The target is a MerR family transcriptional regulator from Actinomycetes, possibly just one domain of it: MTVLPFDLHHDLITVAQAAELAGVTDDVIRQWKRRGHLEPAGTDDDGRPMFTGIAVLRAEAKTRKGARRYPTPAPTERDHLTNSA

The starting binder is a nanobody: QVQLVESGGGLVQPGGSLRLSCVASGFSKSTYSMNWFRQAPGKEREFVAGVQFSDGTKYYADSVKGRFTVSRDDAKNTVYLQMNSLKPEDTGVYYCKRHDEELERFLWGQGTQVTVSS

Modelled complex:
């Protein structure tokens, strides 16, 4: 169990810190915010959103925790040759 | 032994200003943050403003942004909260909070009362 230098429930973290915490990219954090899965709890001097760690982890659990996603029903079997597509 | 002590609270009229101080003893400069919270009677403690020591980023709850400013004086191990354009809704006990890496826990000050009377 890693001790974080911020309180997950009370402290605010940046998009970059949120991405690191959740194991995703900055763009995914912005997507979660845009889609309403992640609500900011404040803003920095530059107008950028700030979040609690717990809100970030809850958004991850709802959408991408553990890097899980539903595959579409298998990519069509007939297309399967790597489909570098 | 580390300790956080808030001061600077008081009674002020709406539209007035106060400057709170949070003095850390037993700490040095840190890459961690210091955050201000407040608690009105019958309400939960809520985030107000904070600063990350690593890069100096300052951040604010939407309810205080534009009115409150965080600053720091590292020589005095002090973080300030400048509160301008105060409203009755800002009334409460203000606390500072900091992570203590050696104890692996968060420390809270005892709080300072701010009262904005209409």
């Amino acid at each position: 169990m890693t001790v974080l230098p911020f309180d997950l429930h009370h402290d605010l973290i940046t998009v970059a810190q949120a991405a690191e915490l959740a194991g995703v990219t900055d763009d995914v954090i912005r997507q979660w915010k845009r889609r309403g899965h992640l609500e900011p709890a404040g803003t920095d001097d530059d107008g950028r959103p700030m979040f609690t760690g717990i809100a970030v982890l809850r958004a991850e659990a709802k959408t991408r925790k553990g890097a899980r996603r539903y595959p579409t029903p298998a990519p069509t079997e007939r297309d399967h040759l790597t489909n570098s597509a | 032994q580390v300790q956080l002590v808030e001061s600077g609270g008081g009674l002020v009229q709406p539209g007035g200003s106060l400057r709170l101080s949070c003095v850390a003893s037993g700490f040095s400069k840190s890459t961690y943050s210091m955050n201000w919270f407040r608690q009105a009677p019958g309400k939960e403690r809520e985030f107000v403003a904070g600063v990350q020591f690593s890069d100096g980023t300052k951040y604010y709850a939407d309810s205080v942004k534009g009115r409150f400013t965080v600053s720091r004086d590292d020589a005095k191990n002090t973080v300030y909260l400048q509160m301008n354009s105060l409203k009755p809704e800002d009334t409460g006990v203000y606390y500072c909070k900091r992570h203590d890496e050696e104890l692996e826990r968060f420390l809270w000050g005892q709080g300072t009362q701010v009262t904005v009377s209409s």

The site includes a loop near the target's N-terminus (Pro5, Phe6, Asp7, His10, Asp11 and Leu12), Gln17 in a helix, and a strand-and-loop region containing Thr43, Asp44, Asp45 and Met50. All structures and outcomes here come from computational prediction, and real binding may differ.

Mutations are always in the nanobody, which is numbered sequentially along its chain. Each trial is compared with the parent, the best design up to that point.

## Trial 1

What do N35D and Y59L do together? In CDR1, Asn35 grazes the target's Asp11, while Tyr59 in CDR2 lies against the target's Leu12, Asp44 and Met50.

The predicted effect is strongly negative, with no reliable pose. Aspartate may repel Asp11, and leucine may cover too little surface, but their shares cannot be separated here.

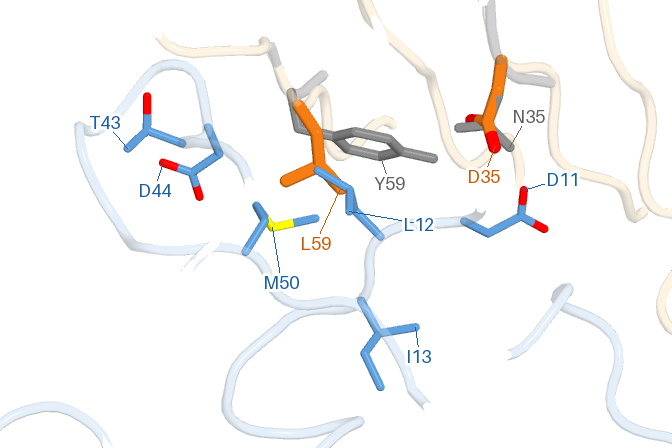
Y59L and N35D are overlaid on the parent's pose near Asp11, Leu12, Asp44 and Met50, with old side chains gray, new ones orange and target residues blue. Dashes in these pictures mark polar contacts in a single prediction; only those that persist from model to model count as bonds in the text.

## Trial 2

How does the pair K58R and H99F fare? Lys58 in CDR2 shares a backbone hydrogen bond with the target's Asp45, and His99 in CDR3 rests on its Pro5.

The prediction is essentially unchanged, so the parent stays. Arg58 keeps the backbone bond and adds packing and a salt bridge with Asp45, while Phe99 touches the target's Val3 and Pro5. Extra contacts need not bring a gain.

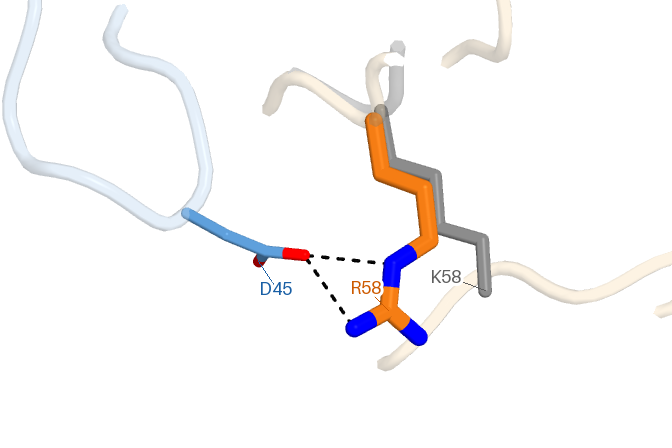
K58R is shown beside the target's Asp45.

## Trial 3

What about N35R alone? Asn35 only brushes the target's acidic Asp11.

The calculation heavily disfavors it and finds no dependable pose. Although the charge complements Asp11, arginine may be too long for the space.

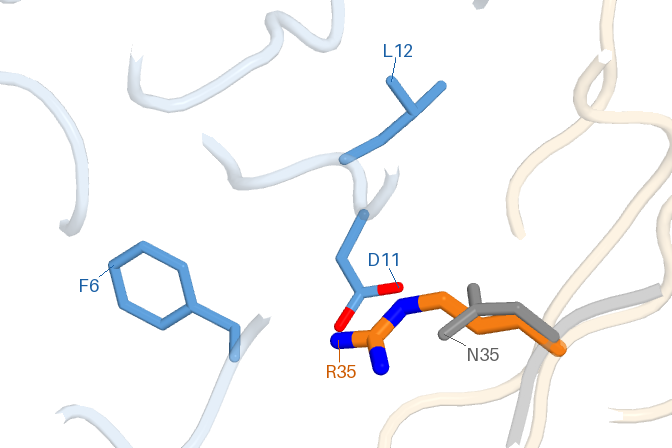
N35R is overlaid on the parent's pose near the target's Phe6, Asp11 and Leu12.

## Trial 4

What follows from Y32F with E104L? Tyr32 in CDR1 sits on the target's Pro5, and Glu104 in CDR3 skims its Val3.

This design is predicted to bind much more tightly and becomes the parent. Phe32 contacts the target's Pro5, Phe6, Ile13 and Gln17, whereas Leu104 has no consistent partner. New hydrogen bonds join the binder's Ser33 to Asp11, Gln52 to the Leu12 backbone, and Asp62 to Thr43, which loses its bond to Lys65.

Without its hydroxyl, the ring may settle better into a largely nonpolar patch. Removing a negative charge near an acidic site could also help, so neither mutation can claim the gain alone.

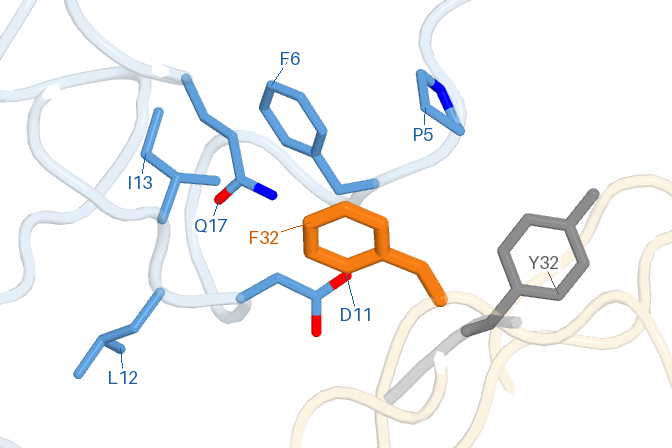
Y32F is shown near the target's Pro5, Phe6, Ile13 and Gln17, with the old binder overlaid on the new pose.

## Trial 5

Where do K58E and H99V lead? Lys58 bonds through its backbone to the target's Asp45, and His99 now only grazes its Pro5.

The pair comes out far behind in the prediction, without a credible pose. Glutamate could repel Asp45, though the short, branched valine may also contribute.

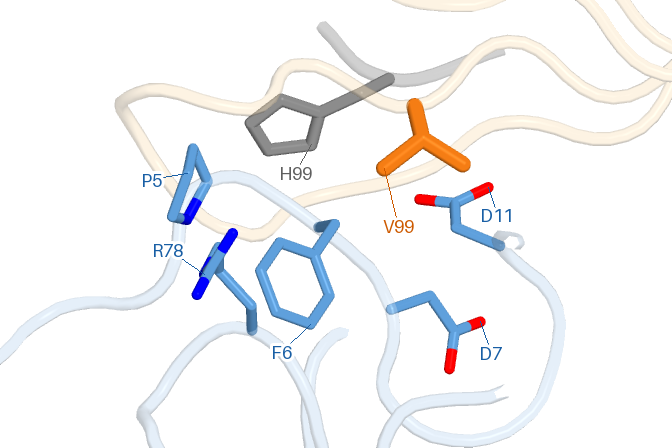
H99V is overlaid on the parent's pose near the target's Pro5, Phe6 and Asp7.

## Trial 6

What happens with Y59R and F106K? Tyr59 covers the target's Leu12, Asp44 and Met50, and Phe106 in CDR3 lies against its Phe6 and Asp7.

Predicted binding is much weaker, and no convincing pose emerges. Nearby aspartates might invite positive charges, but these probably cannot replace the packing of two aromatic rings.

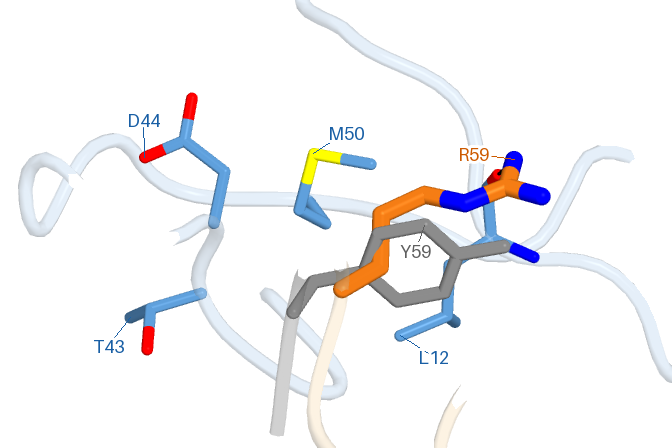
Y59R is shown with the target's Leu12, Thr43, Asp44 and Met50.

## Trial 7

What is the effect of L107Q? Leu107 in CDR3 makes no lasting contact with the target.

The predicted effect is sharply negative, leaving the pose uncertain. Interface contacts do not explain this; perhaps leucine supports the shape of CDR3.

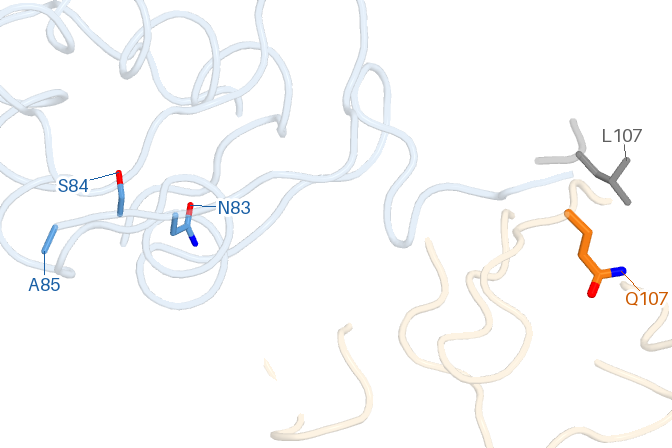
L107Q is shown with the target's Asn83, Ser84 and Ala85.

## Trial 8

How does K58S compare? Lys58 holds the target's Asp45 by a bond between their backbones.

The variant is predicted to bind more weakly, although that bond survives. A long, positive side chain may suit the neighborhood of the target's Asp44 and Asp45, consistent with the earlier arginine and glutamate variants.

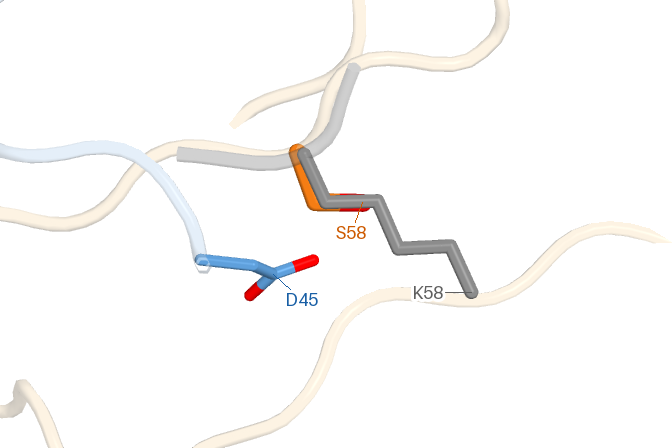
K58S is shown beside the target's Asp45.

## Trial 9

What do Q52W and F106M bring? Gln52 in CDR2 hydrogen-bonds to the target's Gln17 and Leu12 backbone, while Phe106 meets its Phe6 and Asp7.

The calculation strongly disfavors the combination. Trp52 keeps the Leu12 bond and packs against Phe6 and Leu12, but loses Gln17. Met106 touches Asp7 and the target's His10, leaving Phe6, and the binder's Lys97 loses its salt bridge to Asp7. The new packing apparently cannot repay these losses, and either mutation could be responsible.

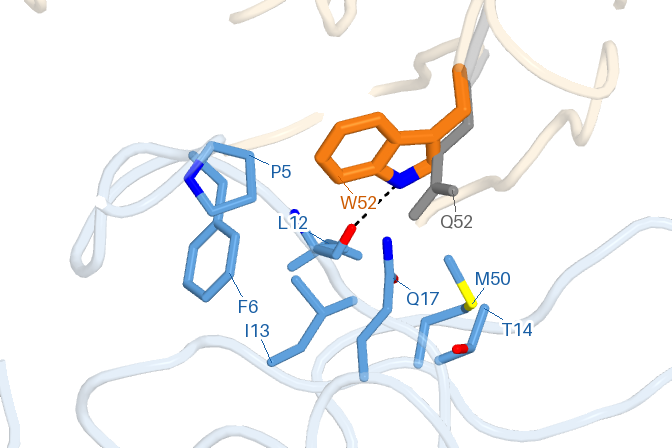
Q52W is shown near the target's Phe6, Leu12 and Gln17.

## Trial 10

What comes of R105F? Arg105 in CDR3 has no regular partner on the target.

It falls far behind in the prediction. Phe105 just brushes the target's Arg78. The binder's His99 gains a bond to the Pro5 backbone, but its Asp62 and Lys65 lose contacts with Thr43. The cause is unclear, though a shifted pose or the lost positive charge may matter.

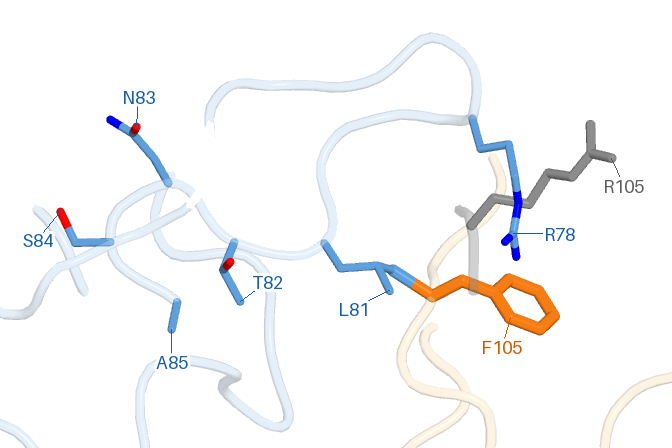
R105F is shown near the target's Arg78 and Leu81.

## Trial 11

How does H99F do by itself in this parent? His99 lightly touches the target's Pro5.

The predicted effect is negative. Phe99 reaches Val3 and Pro5, but the binder loses the bonds from Ser33 to Asp11 and from Gln52 to Leu12, along with Lys97's packing on His10. The large, rigid ring may nudge the target's loop out of position.

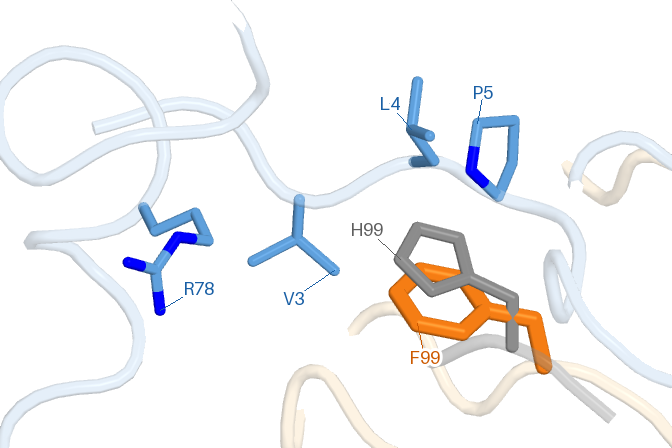
H99F is shown with the target's Val3, Leu4 and Pro5.

## Trial 12

What does Y59L do alone? Tyr59 still spans the target's Leu12, Asp44 and Met50.

Binding is predicted to be far weaker, with no trustworthy pose. Leucine is nonpolar too, so tyrosine's broad ring, or its hydroxyl, seems to be what matters. This mutation could by itself account for the first trial's result.

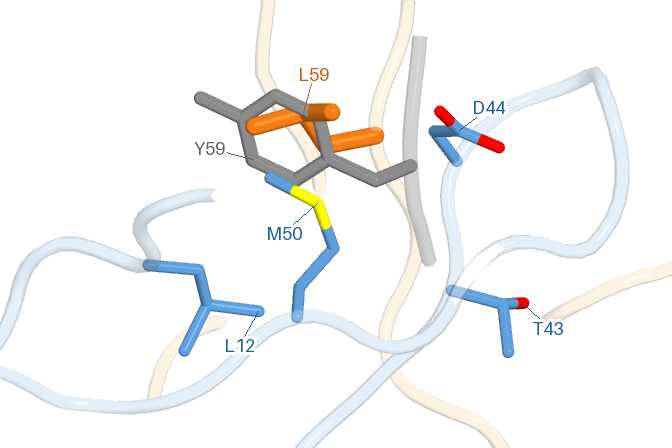
Y59L is shown with the target's Leu12, Thr43, Asp44 and Met50.

## Trial 13

Where does F32M leave the design? Phe32 contacts the target's Pro5, Phe6, Ile13 and Gln17.

It comes out behind in the prediction. Met32 retains only Pro5 and Phe6, and the three hydrogen bonds gained in trial 4 disappear. A phenyl ring probably fills this patch better than a flexible chain.

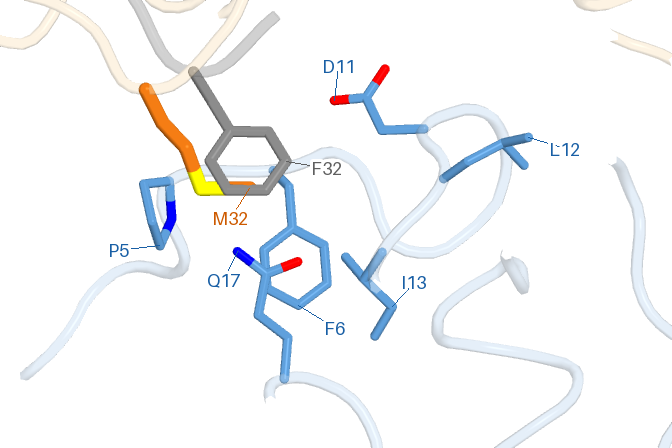
F32M is shown near the target's Pro5, Phe6, Ile13 and Gln17.

## Trial 14

What results from N35H with K97R? In this parent, Asn35 hydrogen-bonds to the target's Asp11. Lys97 in CDR3 forms salt bridges with Asp7 and Asp11 and packs against Asp7 and His10.

The pair is strongly disfavored by the calculation, and its pose is unresolved. Arginine preserves the charge, but both replacements are bulkier, and either might crowd Asp11.

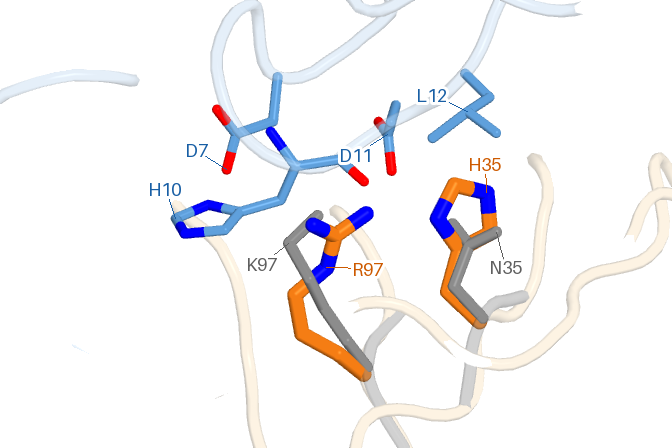
K97R and N35H are overlaid on the parent's pose near the target's Asp7, His10 and Asp11.

## Trial 15

What about S33T with L104A? Ser33 in CDR1 hydrogen-bonds to the target's Asp11, while Leu104 lacks a stable contact.

The predicted effect is very negative, and no firm pose is found. Threonine's extra methyl might disturb the bond, or alanine might alter CDR3; the contacts do not settle which.

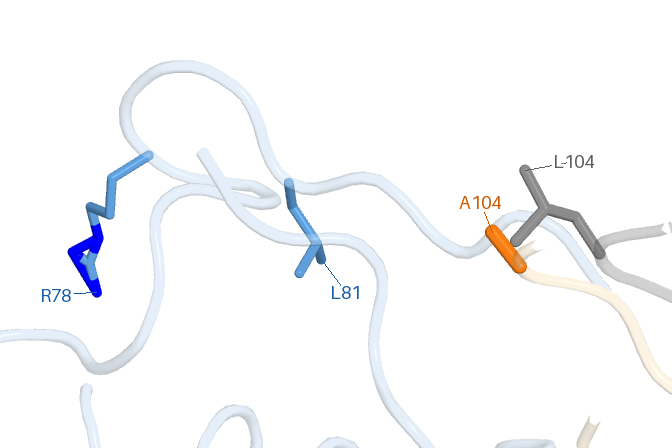
L104A is shown with the target's Arg78 and Leu81.

## Trial 16

How does H99M fare? His99 makes only glancing contact with the target's Pro5.

The calculation favors it, and it becomes the parent. Met99 packs against Pro5, although the binder loses Ser33's bond to Asp11 and Lys97's packing on His10. Unlike phenylalanine, methionine may be pliable enough to fit the proline while preserving the bond from Gln52 to Leu12.

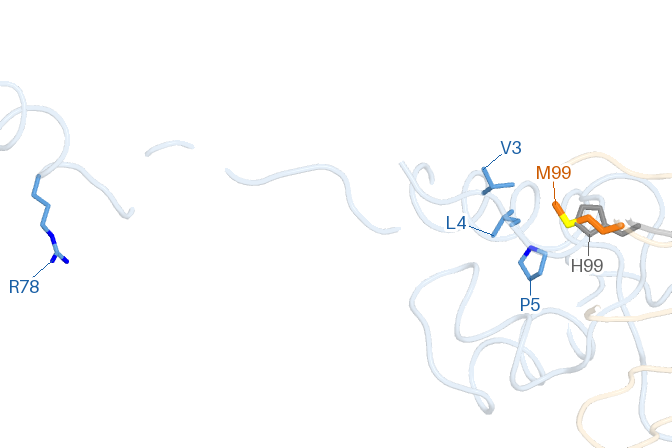
H99M is shown with the target's Val3, Leu4 and Pro5.

## Trial 17

What do S33Q and L103R do together? Ser33 now just skims the target's Asp11, and Leu103 in CDR3 has no persistent contact.

The pair comes out ahead in the prediction and is carried forward. Gln33 bonds to the target's Leu12 backbone as the binder's Gln52 lets go of it. The binder's Phe106 gains Pro5, Phe32 loses Ile13, and Arg103 finds no steady partner. Glutamine's reach or arginine's charge could explain the gain, but neither is tested alone.

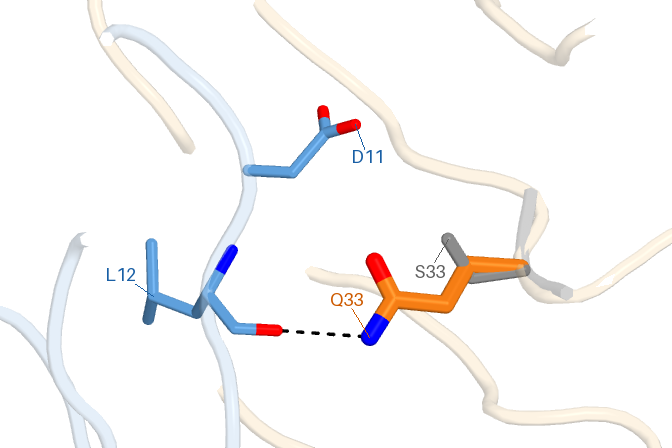
S33Q is shown near the target's Asp11 and Leu12, with the old binder overlaid on the new pose.

## Trial 18

What is the effect of Q52H? Gln52 hydrogen-bonds to the target's Gln17.

The variant is predicted to bind much more weakly. His52 loses that bond and merely grazes the target's Thr14. The binder also loses the contacts from Phe32 to Phe6, Gln33 to Leu12, and Asp62 to Thr43. Glutamine's flexible amide likely reaches Gln17 in a way that neither histidine nor tryptophan can.

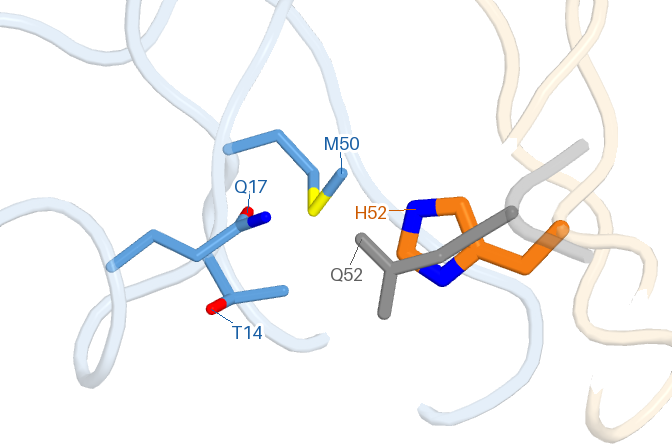
Q52H is shown with the target's Thr14, Gln17 and Met50.

## The resulting design

The best design overall comes from trial 17 and carries Y32F, S33Q, H99M, L103R and E104L: QVQLVESGGGLVQPGGSLRLSCVASGFSKSTFQMNWFRQAPGKEREFVAGVQFSDGTKYYADSVKGRFTVSRDDAKNTVYLQMNSLKPEDTGVYYCKRMDEERLRFLWGQGTQVTVSS

It comes out far ahead of the start in the prediction, with a confidently modelled interface in which Leu104 packs against the target's Val3.

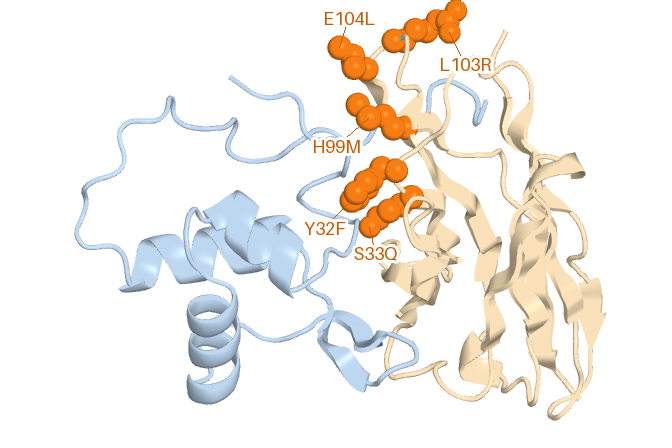
The whole final complex is shown with the target pale blue, the binder pale orange and side chains that differ from the start as orange spheres.

## What this target wants

Around the target's Pro5 and Phe6, the predictions favor nonpolar side chains of particular shapes: phenylalanine at binder position 32 and methionine at 99, with Phe106 retained. They favor Tyr59 across the target's Leu12 and Met50, and Gln52 opposite its Gln17.

At the target's Asp7 and Asp11, the preferred design keeps Lys97 and the compact Asn35, while Gln33 reaches the neighboring Leu12 backbone. Binder positions 58 and 60 make backbone bonds to the target's Asp45 and Thr43, and a positive side chain appears to suit 58. The framework's Phe37 and Phe47, never varied, pack against the target's His10 and Leu12.

The predictions argue against replacing Tyr59 or Gln52, adding bulk at 35, and probably placing acidic residues beside the target's aspartates. They also favor keeping the binder's Arg105 and Leu107, even though neither has a steady contact with the target.